Shaping a nanobody against a Bacteroidota cupin

The target is a cupin type-2 domain-containing protein from Bacteroidota, possibly one domain of a longer chain: MEQNFWLFGTELKILADEQDTEGRYDLIEGTLASRVETPVHLHSKYSEKIYVLEGEFTVFTPNSAVKASMGMSVFIPANTPHVVSAGENEINRALTIASPSGFAKLIREVGTPSMSGNRPVESIDTMDRFLKLSETIGDILLSPPGGRP

The starting binder is a nanobody of 126 residues: QVQLVESGGGLVQPGGSLRLSCAASGSNFSENIMGWYRQAPGKQRELVAHISGRDTKIYADSVKGRFTISRDNAKNTVYLQMNSLKPEDTAVYYCNELKPSSWFPRRIGDDEYDSWGQGTQVTVSS

Modelled complex:
């Protein structure tokens, strides 16, 4: 059972998924390089708790910006537009608890299984697979990176 | 250099219809994700619809069932058919074109492809 994936240039590790938790949550470890940030997006069907393992992240939501470093956490309710922006460190790493389960399914269906250090070239097909799943998973892109909720 | 030109806006009664067009030039249009966004005065710009190069379509909940996005790759044009218009749809509508990779998490300031049109006004009379 593959645990490590590349999704949209991001390295993600599935530590627990629907099978482990009976659908209650997914536990995902994610890594972002210096100053990488996500598009503005939301999750209509699950909340996120982000717990920082290394480096720093800033989570932007409407009318809020919360900076979190190692040992700190940020909660993002379902249906909340947000951006996760990595700080200046070369490696920024966090655990994400997605509750209920759904995020791990997206990673498995859209992501590319990885050997350590292999980063695939992202394609239109990767984005197209994501968009086809987004209605079911409830993950919606609202604007490209550089935007704010 | 990509240039986007929106057209088709105007004044319409509630329940009416409009069709917006956005012509793109100087781009790899057939591979790119085309989107429509809107912004009412004093409000944030919000997504209306996307369409991928593979014709996969995503709509904001507020417009599902009423709006249809489509594309014509031979004419490098994206369309938004807006039916059953409501006063809440009043906004400036913007077209956007981005490579699929520009939607992925990325370092800000690297390879920026933020191409927007000038917008077209849609007003639904009360």
């Amino acid at each position: 059972m593959e645990q490590n994936f590349w999704l949209f240039g991001t390295e993600l590790k599935i530590l627990a998924d629907e099978q482990d938790t009976e659908g209650r949550y997914d536990l995902i470890e994610g890594t972002l390089a210096s100053r990488v940030e996500t598009p503005v997006h939301l999750h209509s069907k699950y909340s996120e708790k982000i717990y920082v393992l290394e480096g720093e992240f800033t989570v932007f939501t409407p009318n809020s910006a919360v900076k979190a470093s190692m040992g700190m956490s940020v909660f993002i309710p379902a249906n909340t537009p947000h951006v996760v922006s990595a700080g200046e460190n070369e490696i920024n790493r966090a655990l994400t608890i997605a509750s209920p389960s759904g995020f791990a399914k997206l990673i498995r269906e859209v992501g590319t299984p990885s050997m350590s250090g292999n980063r695939p070239v992202e394609s239109i097909d990767t984005m197209d697979r994501f968009l086809k799943l987004s209605e079911t998973i409830g993950d919606i892109l609202l604007s490209p990176p550089g935007g704010r909720p | 250099q990509v240039q986007l030109v929106e057209s088709g806006g105007g004044l319409v009664q509630p329940g009416g219809s409009l069709r917006l067009s956005c012509a793109a030039s100087g781009s790899n249009f057939s591979e790119n994700i085309m989107g429509w966004y809107r912004q009412a005065p004093g409000k944030q710009r919000e997504l209306v619809a996307h369409i991928s190069g593979r014709d996969t379509k995503i709509y904001a909940d507020s417009v599902k069932g009423r709006f249809t996005i489509s594309r014509d790759n031979a004419k490098n044009t994206v369309y938004l058919q807006m039916n059953s218009l409501k006063p809440e749809d009043t906004a400036v509508y913007y077209c956007n074109e981005l490579k699929p990779s520009s939607w992925f998490p990325r370092r800000i300031g690297d390879d920026e492809y933020d191409s927007w049109g000038q917008g077209t006004q849609v007003t639904v009379s009360s």

Residues are numbered sequentially along each chain, not by an antibody scheme. All structures and binding outcomes here come from computation, and none has been measured.

The site includes a helical stretch of the target, where nonpolar I124, M127 and L131 lie among charged D125, D128, K132 and E135, and the binder's CDR2 rests against it. The long CDR3 reaches the target's strand at L141 to S143 and the loops carrying F8, R35 to P39, and P144 to G146. The starting binder serves as the current lead until a variant surpasses it.

In round 1, introducing F104→I into CDR3 sharply decreases the predicted affinity. The phenylalanine lies against the target's F8, E122 and M127, whereas the isoleucine variant cannot be placed on the target with confidence. A branched aliphatic side chain may fit poorly where a flat ring sat, but without a dependable structure this is conjecture. The replacement is dropped.

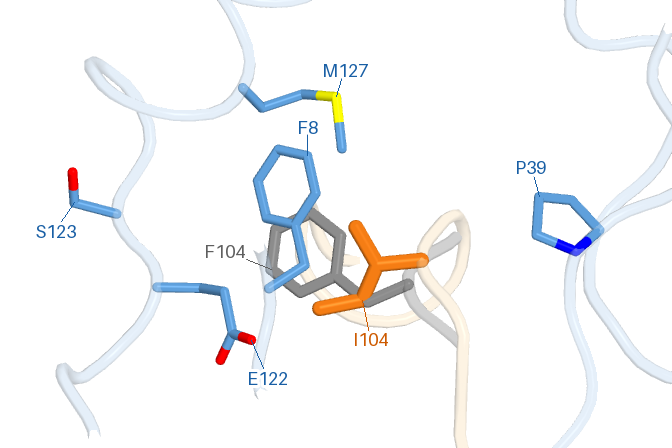
F104→I beside the target's F8, E122 and M127, with the old side chain gray, the new one orange and target residues blue. In every panel, a dashed line is a polar contact in that particular model; the discussion ignores those that don't recur across predictions.

In round 2, F104→T is predicted to make a better binder than the current lead. Threonine gives up the ring's contacts and makes no lasting ones of its own, and the binder settles into a different pose. Its L47 moves from the target's L142 to I140, S52 rests against D128, and I58 reaches E135, while P100 leaves I124 and W103 leaves S143. Threonine branches like isoleucine but is smaller and polar, so it may more easily stay out of the interface and let the binder reseat. This variant becomes the current lead.

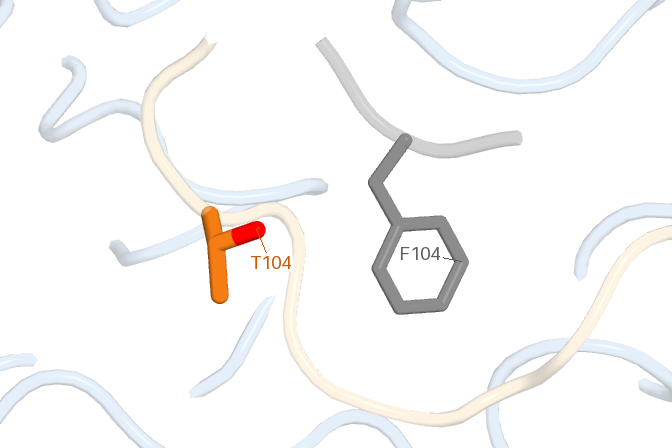
F104→T, with the old binder laid onto the new pose and no target residue near enough to draw.

In round 3, the S52→R/R106→Y variant is predicted to bind far worse. In the lead, S52 in CDR2 hydrogen-bonds to the target's D128, and R106 in CDR3 lies against P145. The variant has no reliable pose. Arginine might seem a natural partner for aspartate, yet it needs much more room than serine. Either replacement could be responsible, and neither is kept.

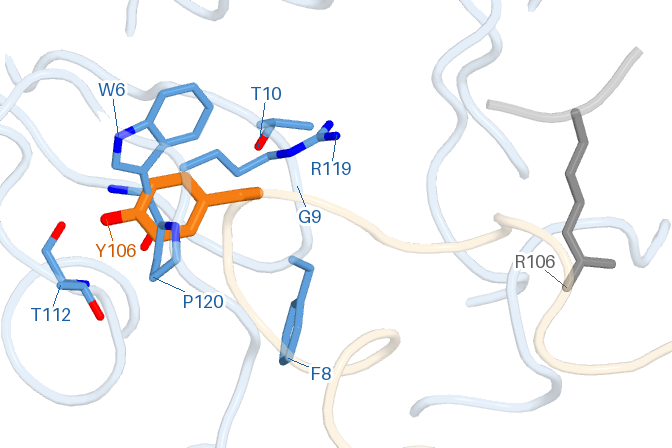
R106→Y near the target's F8, G9 and R119, with the variant laid onto the earlier pose.

In round 4, carrying E31→L/Y59→R, the binder is expected to bind worse than the current lead. In CDR1, leucine turns a glancing contact with the target's I124 into proper nonpolar packing. In CDR2, tyrosine only grazes E135, and arginine forms no stable contact despite its complementary charge. These contacts do not account for the decline, and the pair is discarded.

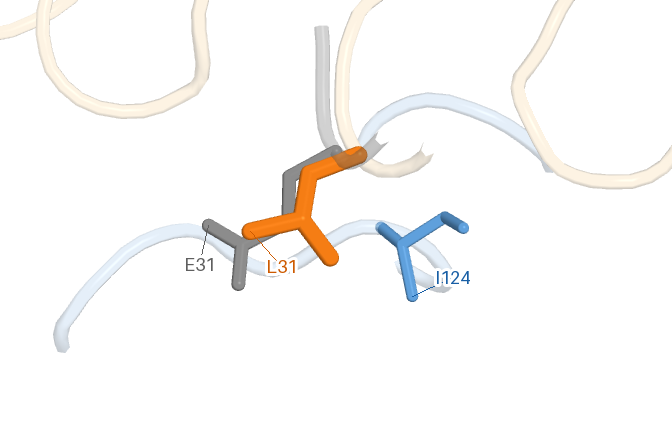
E31→L beside the target's I124.

In round 5, introducing K99→R into CDR3 leaves the predicted affinity about unchanged. Lysine just brushes the target's M127, and arginine holds no steady contact. Exchanging one long cation for another at the margin of the interface seems to matter little, and the lead keeps K99.

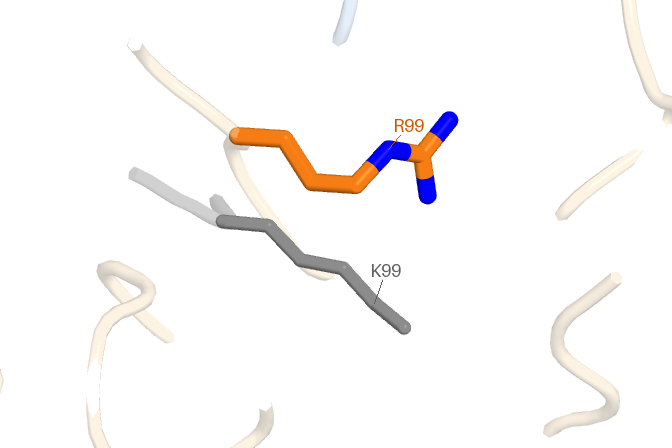
K99→R, with no target residue near enough to draw.

In round 6, W103→F/P105→M/R106→T, all in CDR3, is predicted to make a far better binder. Tryptophan, in the lead's pose, touches the target's F8, G9, P39 and P145. Phenylalanine keeps all but G9 and adds E122, M127 and L141, which suggests that the smaller ring fits better among these mostly nonpolar residues. Methionine skims R119 where proline skimmed V36, and threonine only grazes R35 where arginine lay against P145. This round alone cannot divide the credit, and all three pass into the current lead.

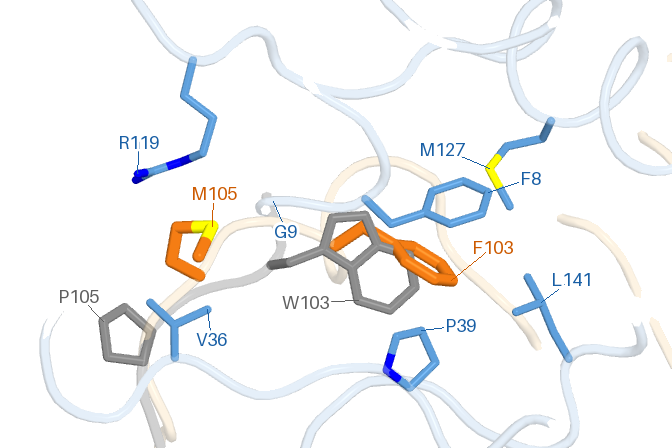
W103→F/P105→M among the target's F8, P39, R119, M127 and L141.

In round 7, the M105→P/T106→R variant is predicted to bind better than the current lead. Proline packs against the target's G9 and R119, more closely than methionine did, while arginine lightly touches R35, V36 and P145. Elsewhere the binder's Q44 meets P81, R107 hydrogen-bonds to S34, and the backbone of I108 pairs with that of R35. Proline may stiffen the loop in a useful shape, though the two replacements are not tested apart. Both restore the original residues, so this new lead differs from the round 2 design only by W103→F, which isolates that replacement as a predicted gain.

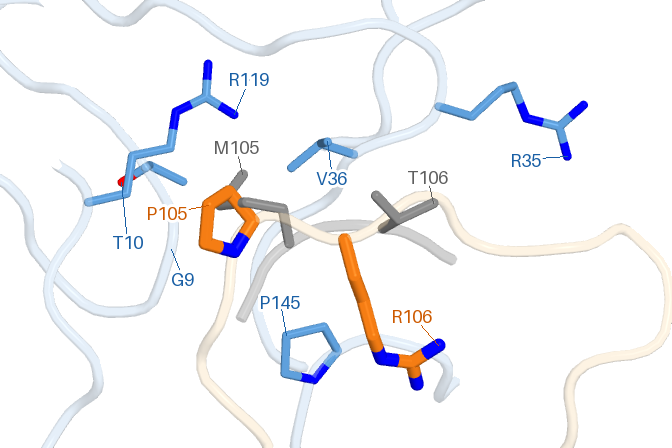
M105→P/T106→R near the target's G9, R35, V36, R119 and P145.

In round 8, carrying S52→L/K99→R, the binder is expected to bind far worse. Leucine cannot make serine's hydrogen bond to the target's D128 and turns to L131, while position 99 stays out of contact. The pose shifts, and the binder's R54 gains a backbone hydrogen bond and a salt bridge to D128. However, its I33, Y37 and Q44 come away from L131, L142 and P81, respectively. The lead stands.

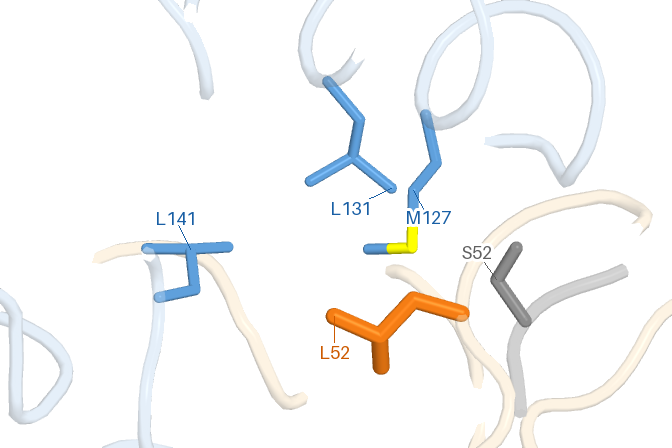
S52→L near the target's M127, L131 and L141, with the old binder laid onto the new pose.

In round 9, introducing S52→L alone greatly decreases the predicted affinity, so K99→R is not needed for such a loss. Leucine again trades the target's D128 for L131, and I33, Y37 and Q44 lose the same partners. The shift also brings the binder's D55 near D128, two negative charges together. A small hydroxyl side chain appears both to satisfy the aspartate and to let CDR2 sit properly on the helix. Serine stays.

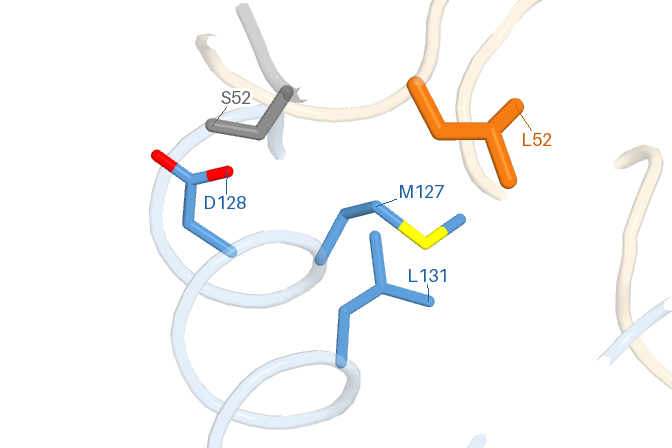
S52→L beside the target's M127, D128 and L131.

In round 10, S52→L/L98→A/K99→R is predicted to make a poorer binder than the current lead. The bond from position 52 to the target's D128 is again missing, and alanine in CDR3 is too short to keep leucine's contacts with L141 and S143. R99 finds no partner. In the shifted pose, the binder's I33 slides from M127 and L131 to I124. The contacts do not show why the loss is milder than with S52→L alone, and the variant is set aside.

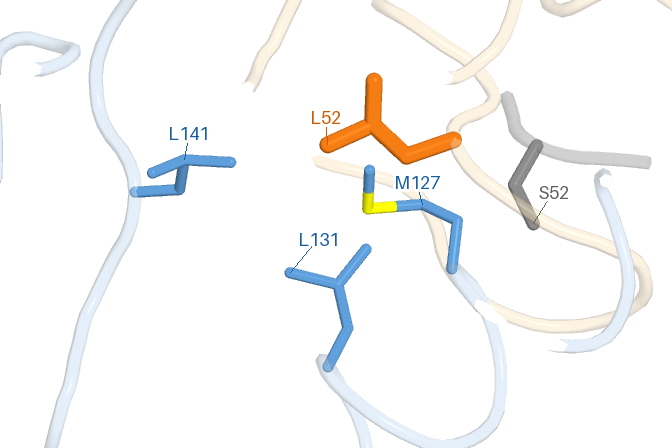
S52→L near the target's M127, L131 and L141, with the old binder laid onto the new pose.

In round 11, the S52→W/I58→R variant has a far lower computed affinity than the current lead. It removes two CDR2 contacts with the target's helix, serine's bond to D128 and isoleucine's packing against L131 and E135, and no trustworthy pose emerges. Crowding by tryptophan would agree with the other large residues tried at 52, but a charge beside L131 may also cost something. Neither replacement is retained.

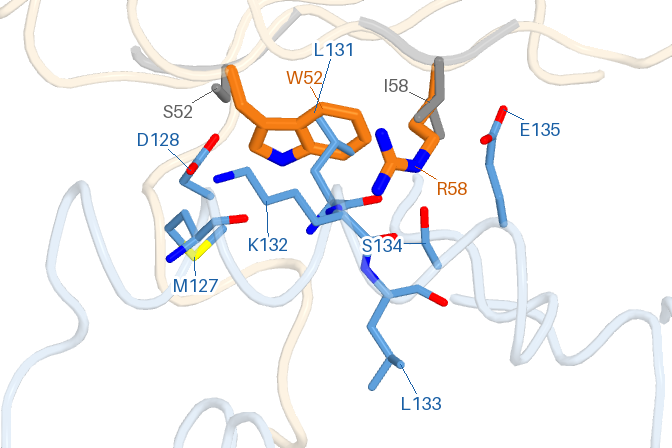
S52→W/I58→R against the target's D128, L131, K132 and E135, with the variant laid onto the earlier pose.

In round 12, carrying M34→V/S52→L, the binder is expected to bind worse than the current lead. Position 34 in CDR1 makes no lasting target contact with either side chain. L52 leans on the target's M127 and L131 instead of D128, and the shifted pose again puts the binder's D55 near D128 and loosens I33, Y37 and Q44. Extra nonpolar contact apparently does not repay these losses, and the lead is unchanged.

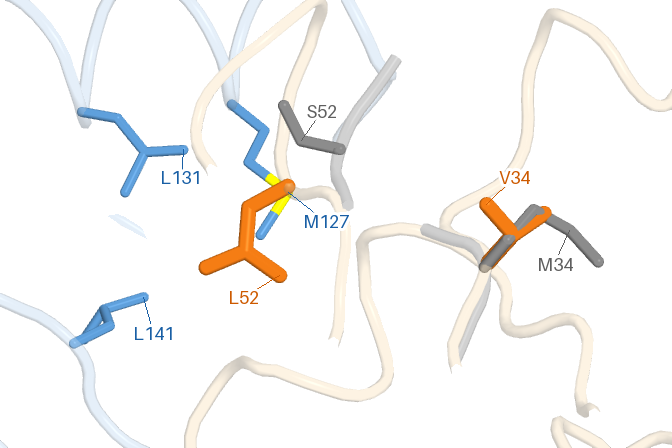
M34→V/S52→L, showing the target's M127, L131 and L141, with the old binder laid onto the new pose.

In round 13, introducing S52→L/L98→A markedly decreases the predicted affinity. The binder gives up serine's bond to the target's D128 and leucine's hold on L141 and S143. Framework L47 picks up S143, but Y37 leaves L142, and I33 exchanges M127 and L131 for I124. Because S52→L alone does comparable harm, the cost of L98→A remains uncertain. The pair is dropped.

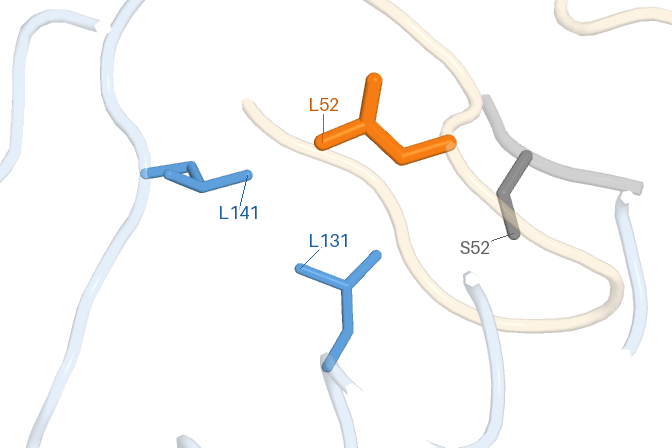
S52→L near the target's L131 and L141, with the old binder laid onto the new pose.

In round 14, M34→V/S52→L/L98→A is predicted to make a poorer binder than the current lead. V34 and A98 have no steady target contacts, and L52 lies on the target's L131. The backbones of the binder's R54 and D55 hydrogen-bond to D128, though D55 also brings its like charge close. As in round 12, the loss is smaller with V34 present, for no reason evident in the contacts. The lead stays.

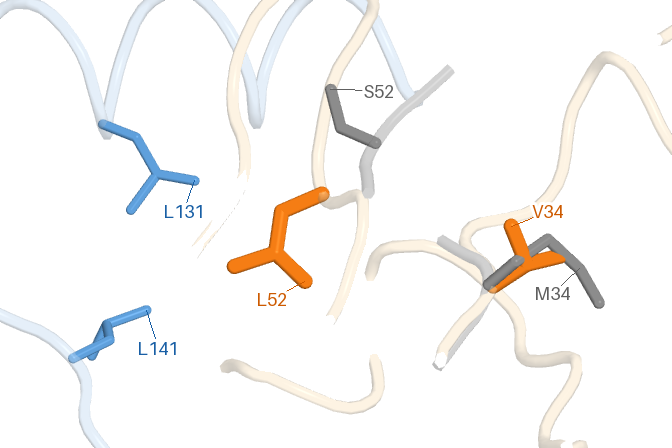
M34→V/S52→L, showing the target's L131 and L141, with the old binder laid onto the new pose.

In round 15, the M34→V variant is predicted to bind about as well as the current lead. Neither methionine nor valine engages the target, and the only gain is a contact between the binder's E31 and the target's I124. Position 34 usually faces into the nanobody's core, which may explain the indifference. M34 is kept.

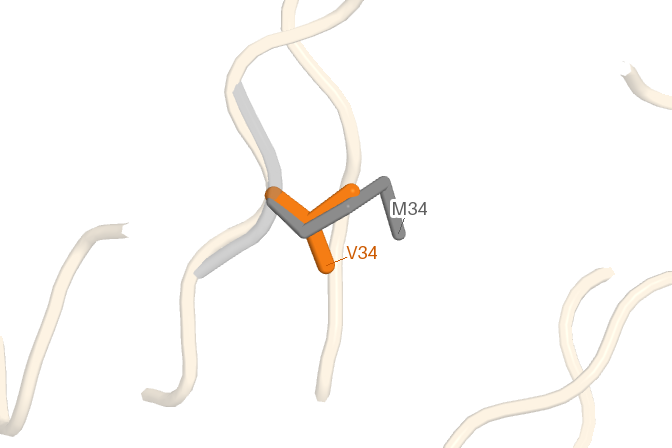
M34→V, with no target residue near enough to draw.

In round 16, carrying R54→Y, the binder is expected to bind much like the current lead. In CDR2, arginine lies against the target's I124 and D128 and forms a salt bridge with D125. Tyrosine packs on all three and hydrogen-bonds to D125, so a polar tip on a sizeable side chain seems enough, with or without charge. Farther away, the binder's I108 loses a backbone hydrogen bond to R35, and D114 leaves G147. R54 is kept.

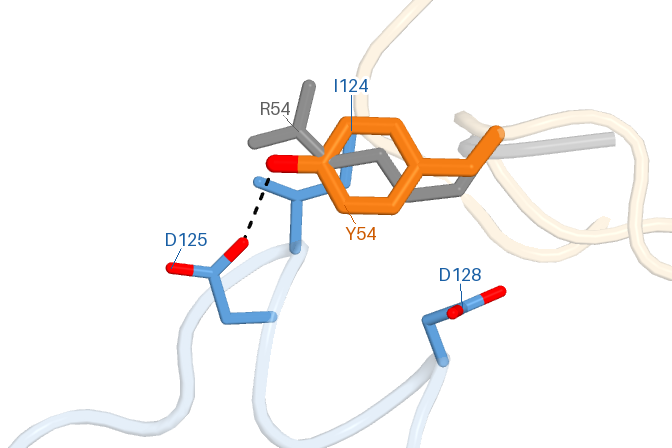
R54→Y beside the target's I124, D125 and D128.

The best design overall comes from round 7 and differs from the start only by W103→F/F104→T. It is predicted to bind far better than the starting nanobody, with a confidently modelled interface, and its sequence is: QVQLVESGGGLVQPGGSLRLSCAASGSNFSENIMGWYRQAPGKQRELVAHISGRDTKIYADSVKGRFTISRDNAKNTVYLQMNSLKPEDTAVYYCNELKPSSFTPRRIGDDEYDSWGQGTQVTVSS

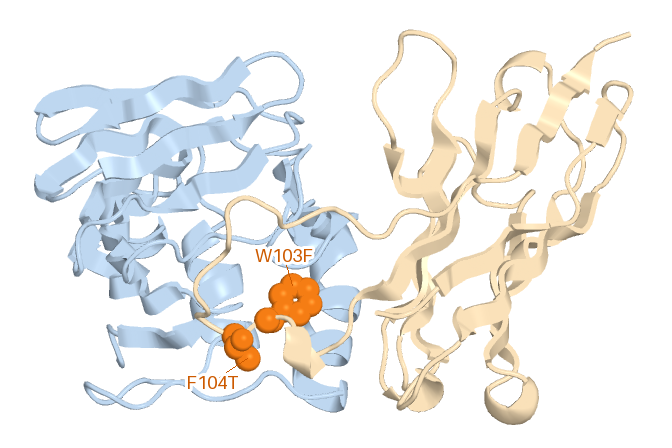
The final complex, with the target pale blue, the binder pale orange and the side chains that differ from the start as orange spheres.

For this target, the predictions favor phenylalanine over tryptophan at binder position 103, set among the target's F8, P39, M127, L141 and P145. They favor threonine at 104 over phenylalanine, and especially over isoleucine, followed by P105 and R106 as a pair. On the helix, they favor a small hydrogen-bonding serine at 52 facing D128. Every variant with leucine, arginine or tryptophan there is predicted to bind worse, so bulk at that position is best avoided. Position 54 accepts arginine or tyrosine toward D125, and conservative replacements at 34 and 99 offer no predicted gain on their own.

The modelled interface also rests on binder residues never varied alone. Nonpolar I33 and I58 cover the target's L131, while Y37, L47 and L98 line the strand from I140 to S143. T56 bonds to D128, the backbone of I108 pairs with R35, and K64, R107 and D110 form salt bridges with E135, E88 and R35, respectively. The predictions favor preserving this arrangement over gaining a local nonpolar contact that displaces CDR2 from D128.